# Side-chain swaps in an antibody against the head-closure protein

An aspartate at the end of a strand marked this site on the head-closure protein, offering its backbone for hydrogen bonding between a hydrophobic patch and a loop of threonines and glycines. All structures and binding effects described here were computed rather than measured.

Target: MNLVENITEQYDQVISLEFSRGLVQLNLIYSEVVGMWRMNVTFTRADSNEPERPINGVKLALSTTHFQHRNWPFDFAVVDTTGTGVDPYAANDFAIGRCELYFVTPKEMILIRGVDVR

Starting antibody Fv: VH: QVQLQQSGPRLVRPSQTLSLTCAISGDSINNLFAFWSWIRQSPSRGLEWLGRTNVFLGNLNDYAVSVKSRITVNPDTSRNQFTLQLNSVTPEDTALYYCAREGNPRIFYGPYYFDYWGQGTLVTVSS VL: QSALTQPASVSGSPGQSITISCTGTSSNKFGYFPVNWYQQHPDKAPKVLLYENSKRPSGVSSRFSGSKSGNTASLTISGLQAEDQADYHCSSRVAPRIYVFGGGTKLTVL

The predicted pose of the binder on its target:
């Protein structure tokens, strides 16, 4: 799994992630009114020239799986580094490192969730 | 019970490379919920975190700014151990070196802290 | 020179309470991160006393308590005992993924 680097306090930002299975475009959106982070995710498979239909408006929260219904070879995990157990809520949560976002495989996500349930 | 056992030379000449090994028992270096760290202690600087590794974090190790240009921390998954290499040492690198596990039982809900420490290795850098 | 400042030494008599401070700089991110505290007896590795500012691991006496407000954290030892004579270290982040220890505090029990 890999840390998603260079997340800033900007309310709307785009990060591109390349890996062996293709290209992921990650659009991170912060809503100050609600105090939450969302993402829009577009995946282009390595063996295709066209992106798949995006998944939009996904809330960034601890303990979630997002893409199992698409059979996508990746997911994201949100980590709270402070022990508060609170979803990302501040514009600077990722920039200061209170929260971290990890790019993971579905196998890694199953392992993560299996331990958290215990 | 997790145990960390250190090994390596105790005397190193200036300009050489300091190399230490930390063997892990009671846990796996592949533990998703752990970072494997090196920390040193000297009378003049106290405790000083040097760097860490985690096998699941692909290409990322974290290193202290003060040593970033000279340090490498390498996992050895086949031997369940990790190493410190500190290049171009000077007498100011003389210290008691510890390996430590930075762990938390919940990956999403807690800060890590150094819960298990090696026995310490006093390394002298002198000609 | 540490990014986290602790007093070099403190002393107290048995039964007293003492407090050890840990302070970040105005330019570092210590205010955003929890502090951990470690106790170190002579010739021993450090042992965690507190994590997440104030939480005690199993087996740590309730005489040890902690707090953090803004850029300053505190460790309080109540009912001071002879075995509390040790070095005490704070630790935290001062930037994303950058970990530091304080300079350390030697506690003498008179």
């Amino acid at each position: 799994m890999n840390l998603v680097e260079n997340i800033t306090e900007q309310y709307d930002q785009v990060i591109s992630l390349e890996f062996s299975r293709g290209l992921v475009q990650l659009n991170l959106i912060y809503s100050e009114v609600v105090g939450m982070w969302r993402m829009n995710v577009t995946f282009t498979r390595a063996d295709s020239n066209e992106p798949e239909r995006p998944i939009n408006g996904v809330k960034l929260a601890l303990s979630t799986t997002h893409f199992q219904h698409r059979n996508w070879p990746f997911d994201f995990a949100v980590v709270d580094t402070t022990g508060t157990g609170v979803d990302p809520y501040a514009a600077n949560d990722f920039a200061i490192g209170r929260c971290e976002l990890y790019f993971v495989t579905p196998k890694e996500m199953i392992l993560i969730r299996g331990v958290d349930v215990r | 019970q997790v145990q960390l056992q250190q090994s390596g030379p105790r005397l190193v000449r200036p300009s050489q490379t300091l190399s230490l090994t930390c063997a892990i028992s009671g846990d796996s270096i592949n533990n998703l919920f752990a970072f494997w760290s090196w920390i040193r202690q000297s009378p003049s600087r106290g405790l000083e975190w040097l760097g860490r590794t985690n096998v699941f974090l692909g290409n990322l190790n974290d290193y202290a700014v003060s040593v970033k240009s000279r340090i490498t921390v390498n996992p050895d998954t086949s031997r369940n151990q990790f190493t410190l290499q500190l290049n171009s040492v000077t007498p100011e690198d003389t210290a008691l070196y510890y390996c430590a596990r930075e762990g938390n039982p919940r990956i999403f809900y807690g800060p890590y802290y150094f819960d298990y420490w090696g026995q310490g290795t006093l390394v002298t850098v002198s000609s | 020179q540490s990014a986290l400042t602790q007093p070099a030494s403190v002393s107290g008599s048995p039964g007293q309470s003492i407090t050890i401070s840990c302070t970040g700089t105005s330019s570092n991110k210590f205010g955003y991160f929890p502090v951990n505290w470690y106790q170190q007896h002579p010739d021993k590795a450090p042992k965690v006393l507190l994590y997440e500012n104030s939480k005690r691991p199993s087996g740590v006496s309730s005489r040890f308590s902690g707090s953090k407000s803004g850029n300053t954290a505190s460790l309080t030892i109540s009912g001071l005992q002879a075995e509390d004579q040790a070095d005490y270290h704070c630790s935290s982040r001062v930037a994303p993924r950058i970990y530091v220890f304080g300079g350390g505090t030697k506690l003498t029990v008179l």

Numbering runs sequentially along each chain. Antibody residues are marked heavy or light, and the template means the best design so far.

## Light R97K

Upon light R97K, the complex was predicted to form far less readily. In CDR-L3, the arginine had rested against target L3 and made a salt bridge with target E100. The lysine design could not be placed reliably, suggesting that charge alone did not replace arginine's reach and shape. The template stayed.

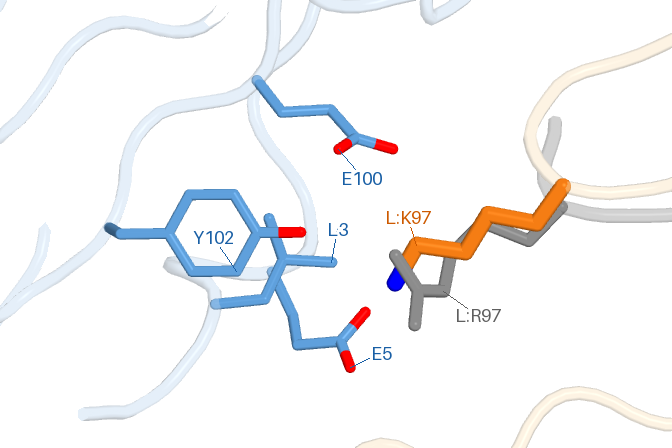
Light R97K near target L3 and E100, with the old side chain gray, the new one orange and target residues blue. Throughout, dashed lines are the polar contacts of just the one model drawn; the text follows the consensus of the predictions, so the two can differ.

## Heavy L32W and F108I, light Y32F

Swapping in heavy L32W, heavy F108I and light Y32F made the predicted hold much looser. Heavy F108 had covered target A77, V78, V79 and I112 while bonding to the target D80 backbone. Heavy L32 had touched target M1 and I112, and light Y32 target I96. No trustworthy structure emerged to apportion blame, and all were dropped.

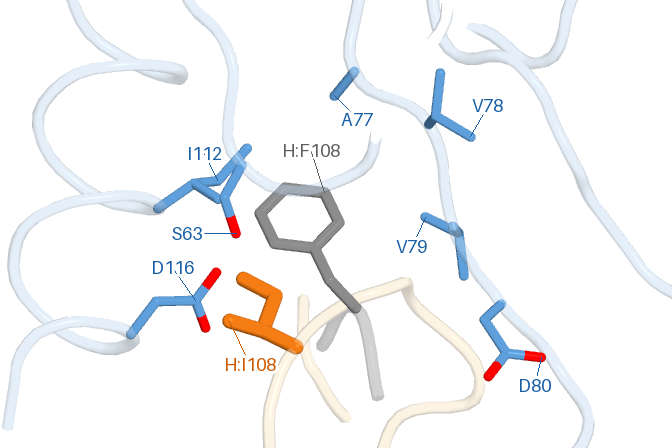
Heavy F108I, laid onto the earlier design's pose, near target A77, V79, D80 and I112.

## Heavy I107F

Heavy I107F yielded a tighter predicted binder and became the template. In CDR-H3, isoleucine had leaned only on target D116. Phenylalanine reached target M1, V79, Y102 and I112, and its backbone bonded to target D116. The larger ring probably filled the hydrophobic patch better.

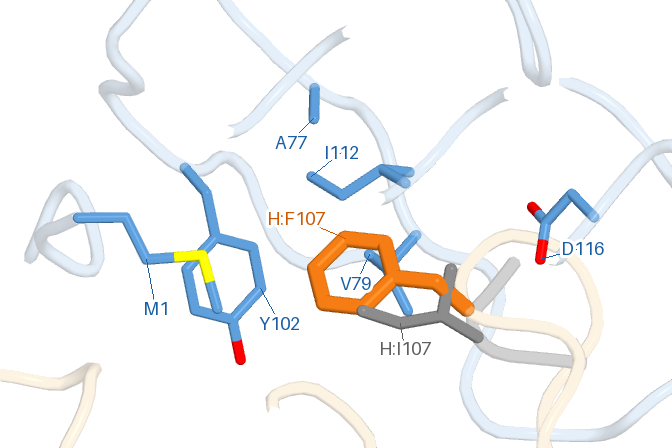
Heavy I107F among target M1, V79, Y102, I112 and D116.

## Heavy R106K, light Y32Q

Following heavy R106K and light Y32Q, the modelled complex showed impaired binding. Lysine grazed target D116 as arginine had, and glutamine still met target I96, so the contacts did not explain the decline. Neither swap was kept.

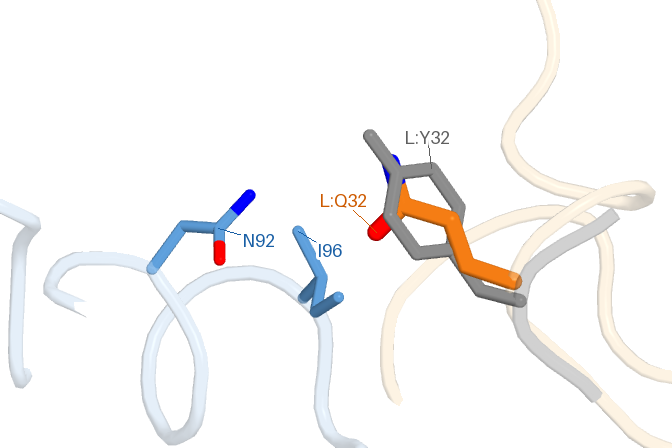
Light Y32Q beside target N92 and I96.

## Heavy N104R, light K29L

Under heavy N104R and light K29L, predicted affinity went up, and both were carried forward. Neither old residue had a steady contact. Leucine now lay against target I96, a natural hydrophobic partner, while arginine brushed target V79. Light R93 also gained a salt bridge with target E100 and a bond to the target G97 backbone. Either swap could have been responsible.

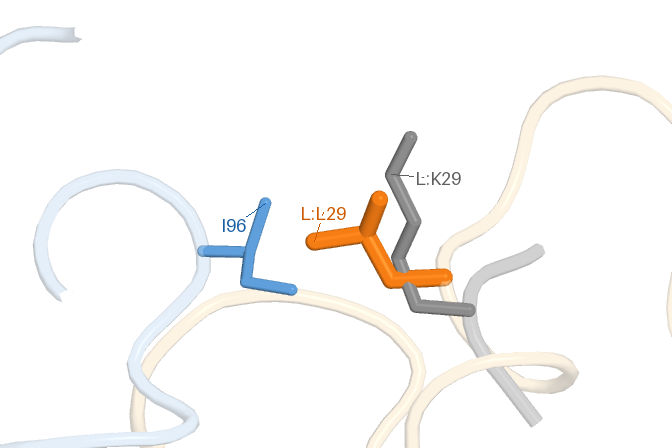
Light K29L beside target I96.

## Heavy P111S

Bearing heavy P111S, the antibody was predicted to bind more strongly and became the template. Proline had skimmed target T81, T82 and G83, whereas serine settled against T82. Heavy R104 gained a bond to the target D80 backbone, and heavy Y109 reached target G83. Removing proline's rigid ring may have let CDR-H3 seat itself better.

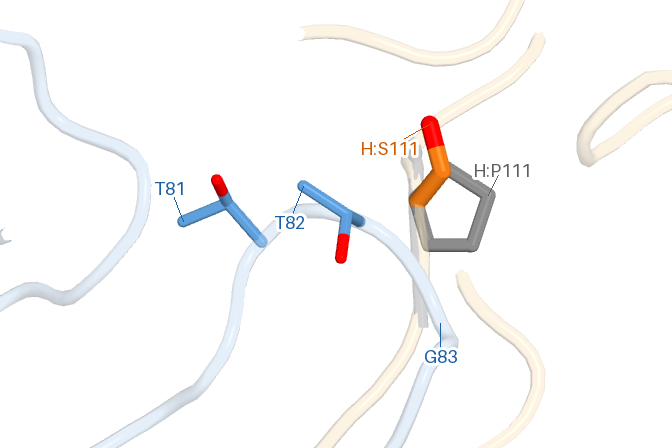
Heavy P111S beside target T81, T82 and G83.

## Heavy F108L, light R97M

Upon heavy F108L and light R97M, the modelled complex formed less readily. Leucine kept the backbone bond with target D80 but lost target T64. Methionine, being uncharged, gave up the salt bridge with target E100 and hardly reached target L3. Either loss could have mattered, and the template stayed.

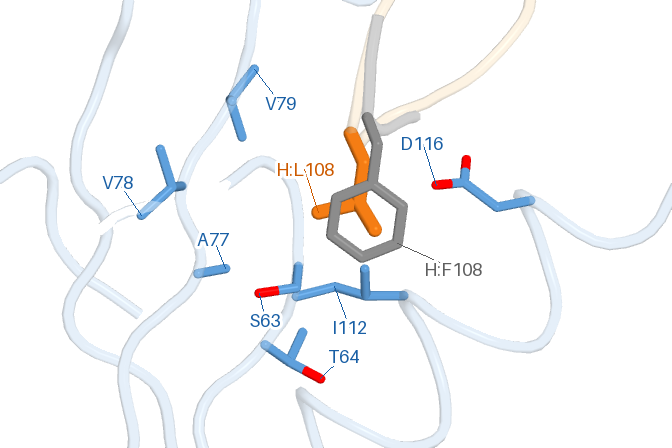
Heavy F108L near target S63, T64, I112 and D116.

## Light F33Q and R97F

With light F33Q and R97F, the computed hold was much looser, and both were discarded. Light F33 had spanned target T82, G97 and R98, but glutamine only bonded to the target I96 backbone. The new light F97 touched target L3 and E100 without pairing charges, and light P96 left target I96.

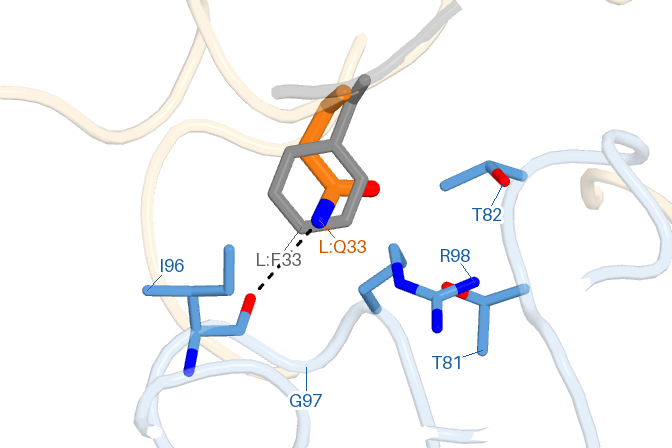
Light F33Q near target T82, I96, G97 and R98.

## Heavy F107K, light F33K

Heavy F107K and light F33K yielded a far looser predicted binder, which had no dependable placement and was set aside. The heavy ring had covered target M1, A77, V79 and I112, and the light ring target T82, G97 and R98. Positive charge was probably unwelcome in the hydrophobic patch, beside the target arginine, or both.

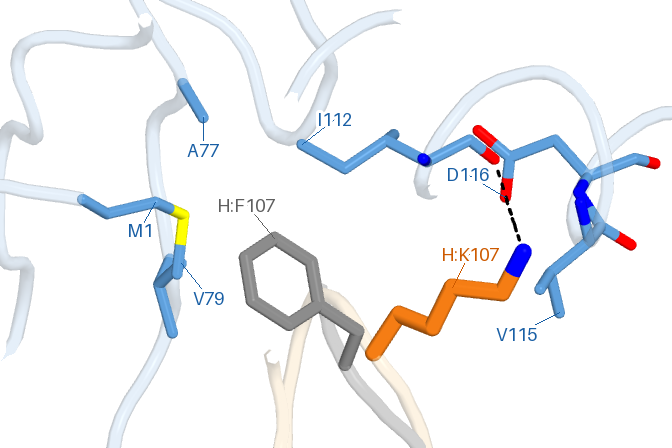
Heavy F107K near target M1, A77, V79 and I112.

## Heavy Y109R, light L29G

Following heavy Y109R and light L29G, predicted binding was impaired, so the template stayed. Tyrosine had lain along target D80, G83 and G85, of which arginine kept only G85. Glycine had no side chain to offer target I96. Farther off, heavy F56 and G58 lost their backbone bonds with target M1.

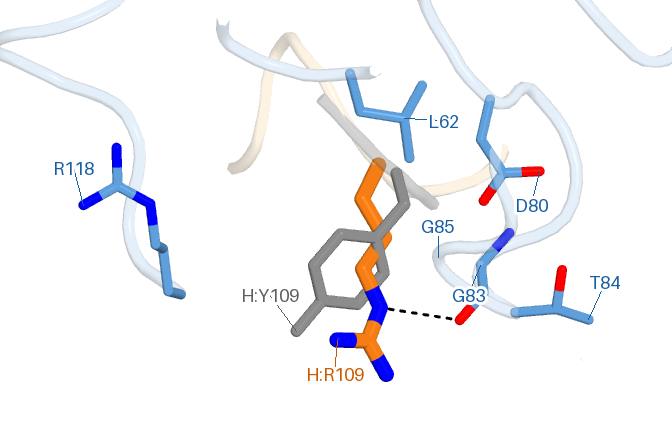
Heavy Y109R near target D80, G83 and G85.

## Heavy L57Y and F108S, light P34N

Under heavy L57Y, heavy F108S and light P34N, computed affinity fell sharply, and none was kept. Tyrosine preserved contact with target M1 and Y102, and asparagine added a bond to the target T82 backbone. Serine bonded to target S63 and D116 but gave up the ring's packing, including against target T64 and I112. The new hydrogen bonds apparently could not repay the lost contacts.

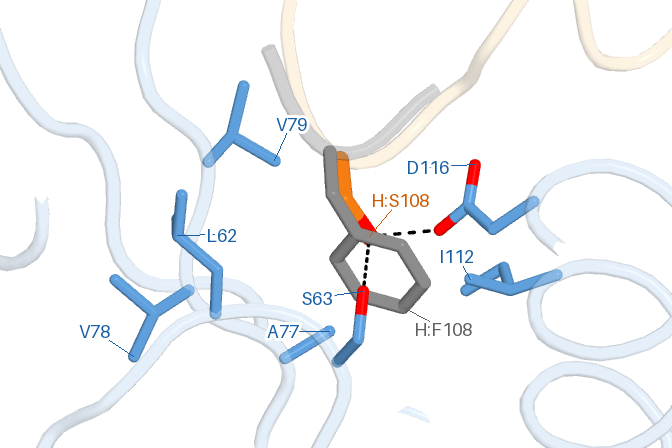
Heavy F108S near target S63, I112 and D116.

## Light F33G

Bearing light F33G, the antibody was expected to bind less strongly. Glycine only grazed target T82, where the ring had also covered target G97 and R98, and the heavy chain's backbone bonds with target M1 disappeared. Made alone, this swap pointed to the value of the phenylalanine, which was retained.

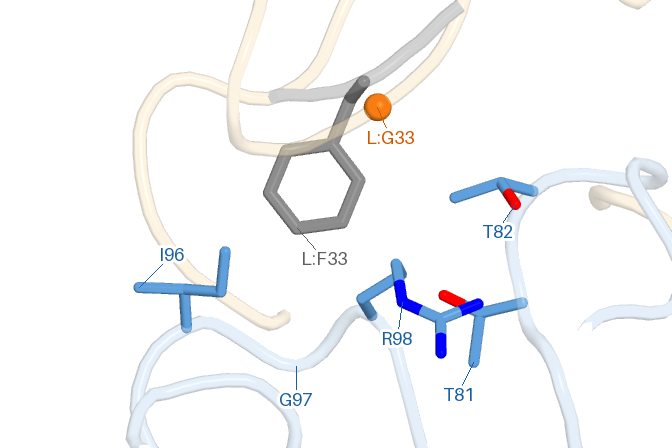
Light F33G near target T82, G97 and R98.

## Heavy F33L, L57I and Y109R

Upon heavy F33L, L57I and Y109R, the complex was predicted to form more readily, giving a new template. Leucine still met target V115, isoleucine target M1 and Y102, and arginine target D80 and G85. Heavy L32 shifted from target I112 to L111 and V115, while light R97 moved its salt bridge from target E100 to E5. No contact clearly explained the gain. Heavy Y109R had earlier appeared in a weaker design, so its companions evidently mattered.

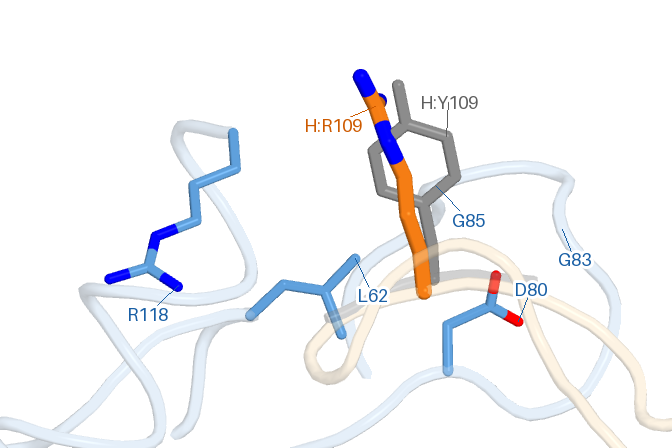
Heavy Y109R beside target L62, D80, G83 and G85.

## Heavy F56Q and R109S

With heavy F56Q and R109S, the modelled hold was tighter, and both joined the template. Glutamine kept the backbone bond with target M1 and contact with target L111, though it packed less widely. Serine bonded to target D80 and the target G85 backbone, so a small hydroxyl may have suited this loop. Heavy L32 also regained target M1 and I112. Neither swap was tested alone.

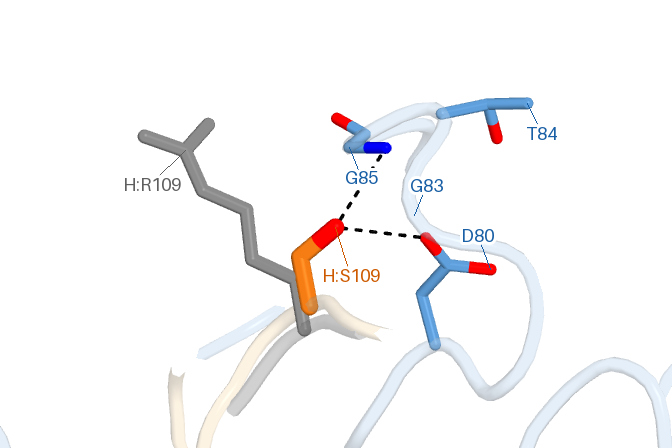
Heavy R109S beside target D80 and G85.

## Heavy G58Q

Heavy G58Q yielded a binder predicted to be about equivalent to the template and was not adopted. Both residues bonded to target M1 backbone to backbone, which probably made the side chain unimportant.

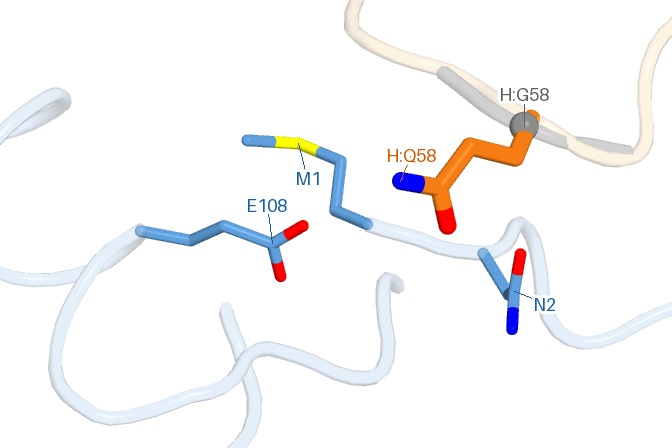
Heavy G58Q near target M1, N2 and E108.

## Heavy Q56V, R104I and G110Y

Following heavy Q56V, R104I and G110Y, the complex showed weaker computed binding, and the template stayed. Valine lost the backbone bond with target M1, and isoleucine could not replace arginine's bond to the target D80 backbone. Tyrosine kept glycine's bond with target D80, added backbone bonds with target T82 and G83, and touched target V79, seemingly without offsetting the losses.

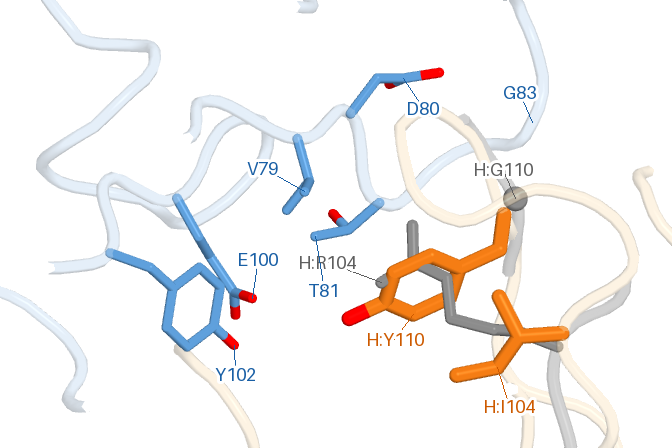
Heavy G110Y and R104I near target V79, D80 and G83.

## Light P34T and P96A

Under light P34T and P96A, predicted affinity held roughly steady. Threonine met target T82 as proline had, while alanine only brushed target I96, where proline had packed. Neither ring seemed essential, but the swaps were not carried forward.

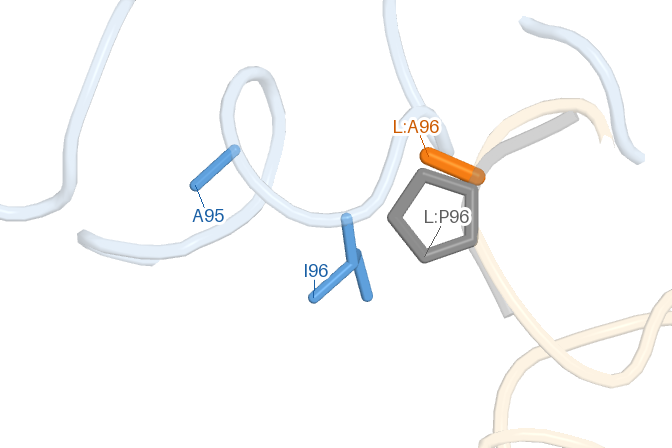
Light P96A beside target A95 and I96.

## The resulting antibody

The best design carried heavy F33L, F56Q, L57I, N104R, I107F, Y109S and P111S, with light K29L. Its interface was modelled with confidence, and its predicted binding far exceeded the start's.

Final sequence: VH: QVQLQQSGPRLVRPSQTLSLTCAISGDSINNLLAFWSWIRQSPSRGLEWLGRTNVQIGNLNDYAVSVKSRITVNPDTSRNQFTLQLNSVTPEDTALYYCAREGRPRFFSGSYYFDYWGQGTLVTVSS VL: QSALTQPASVSGSPGQSITISCTGTSSNLFGYFPVNWYQQHPDKAPKVLLYENSKRPSGVSSRFSGSKSGNTASLTISGLQAEDQADYHCSSRVAPRIYVFGGGTKLTVL

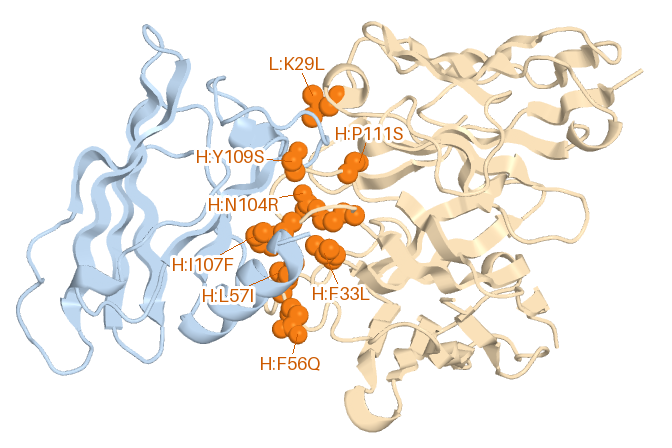
The whole final complex, with the target pale blue, the antibody pale orange and side chains that differ from the start as orange spheres.

## What this target wants

The predictions favored phenylalanines at heavy 107 and 108, over the hydrophobic surface around target V79 and I112. Around target D80 and its loop they favored polar residues: arginine at heavy 104 and serines at heavy 109 and 111. Backbone bonds from heavy 56 and 58 held target M1.

On the light chain, they favored leucine at 29 against target I96, phenylalanine at 33 over target G97 and R98, and arginine at 97 beside target L3. Single swaps gave the clearest support, for heavy F107, heavy S111, light F33 and light R97. The predictions argued against shrinking or charging the central rings, replacing light R97 even with lysine, and trading the packing of those rings for extra hydrogen bonds.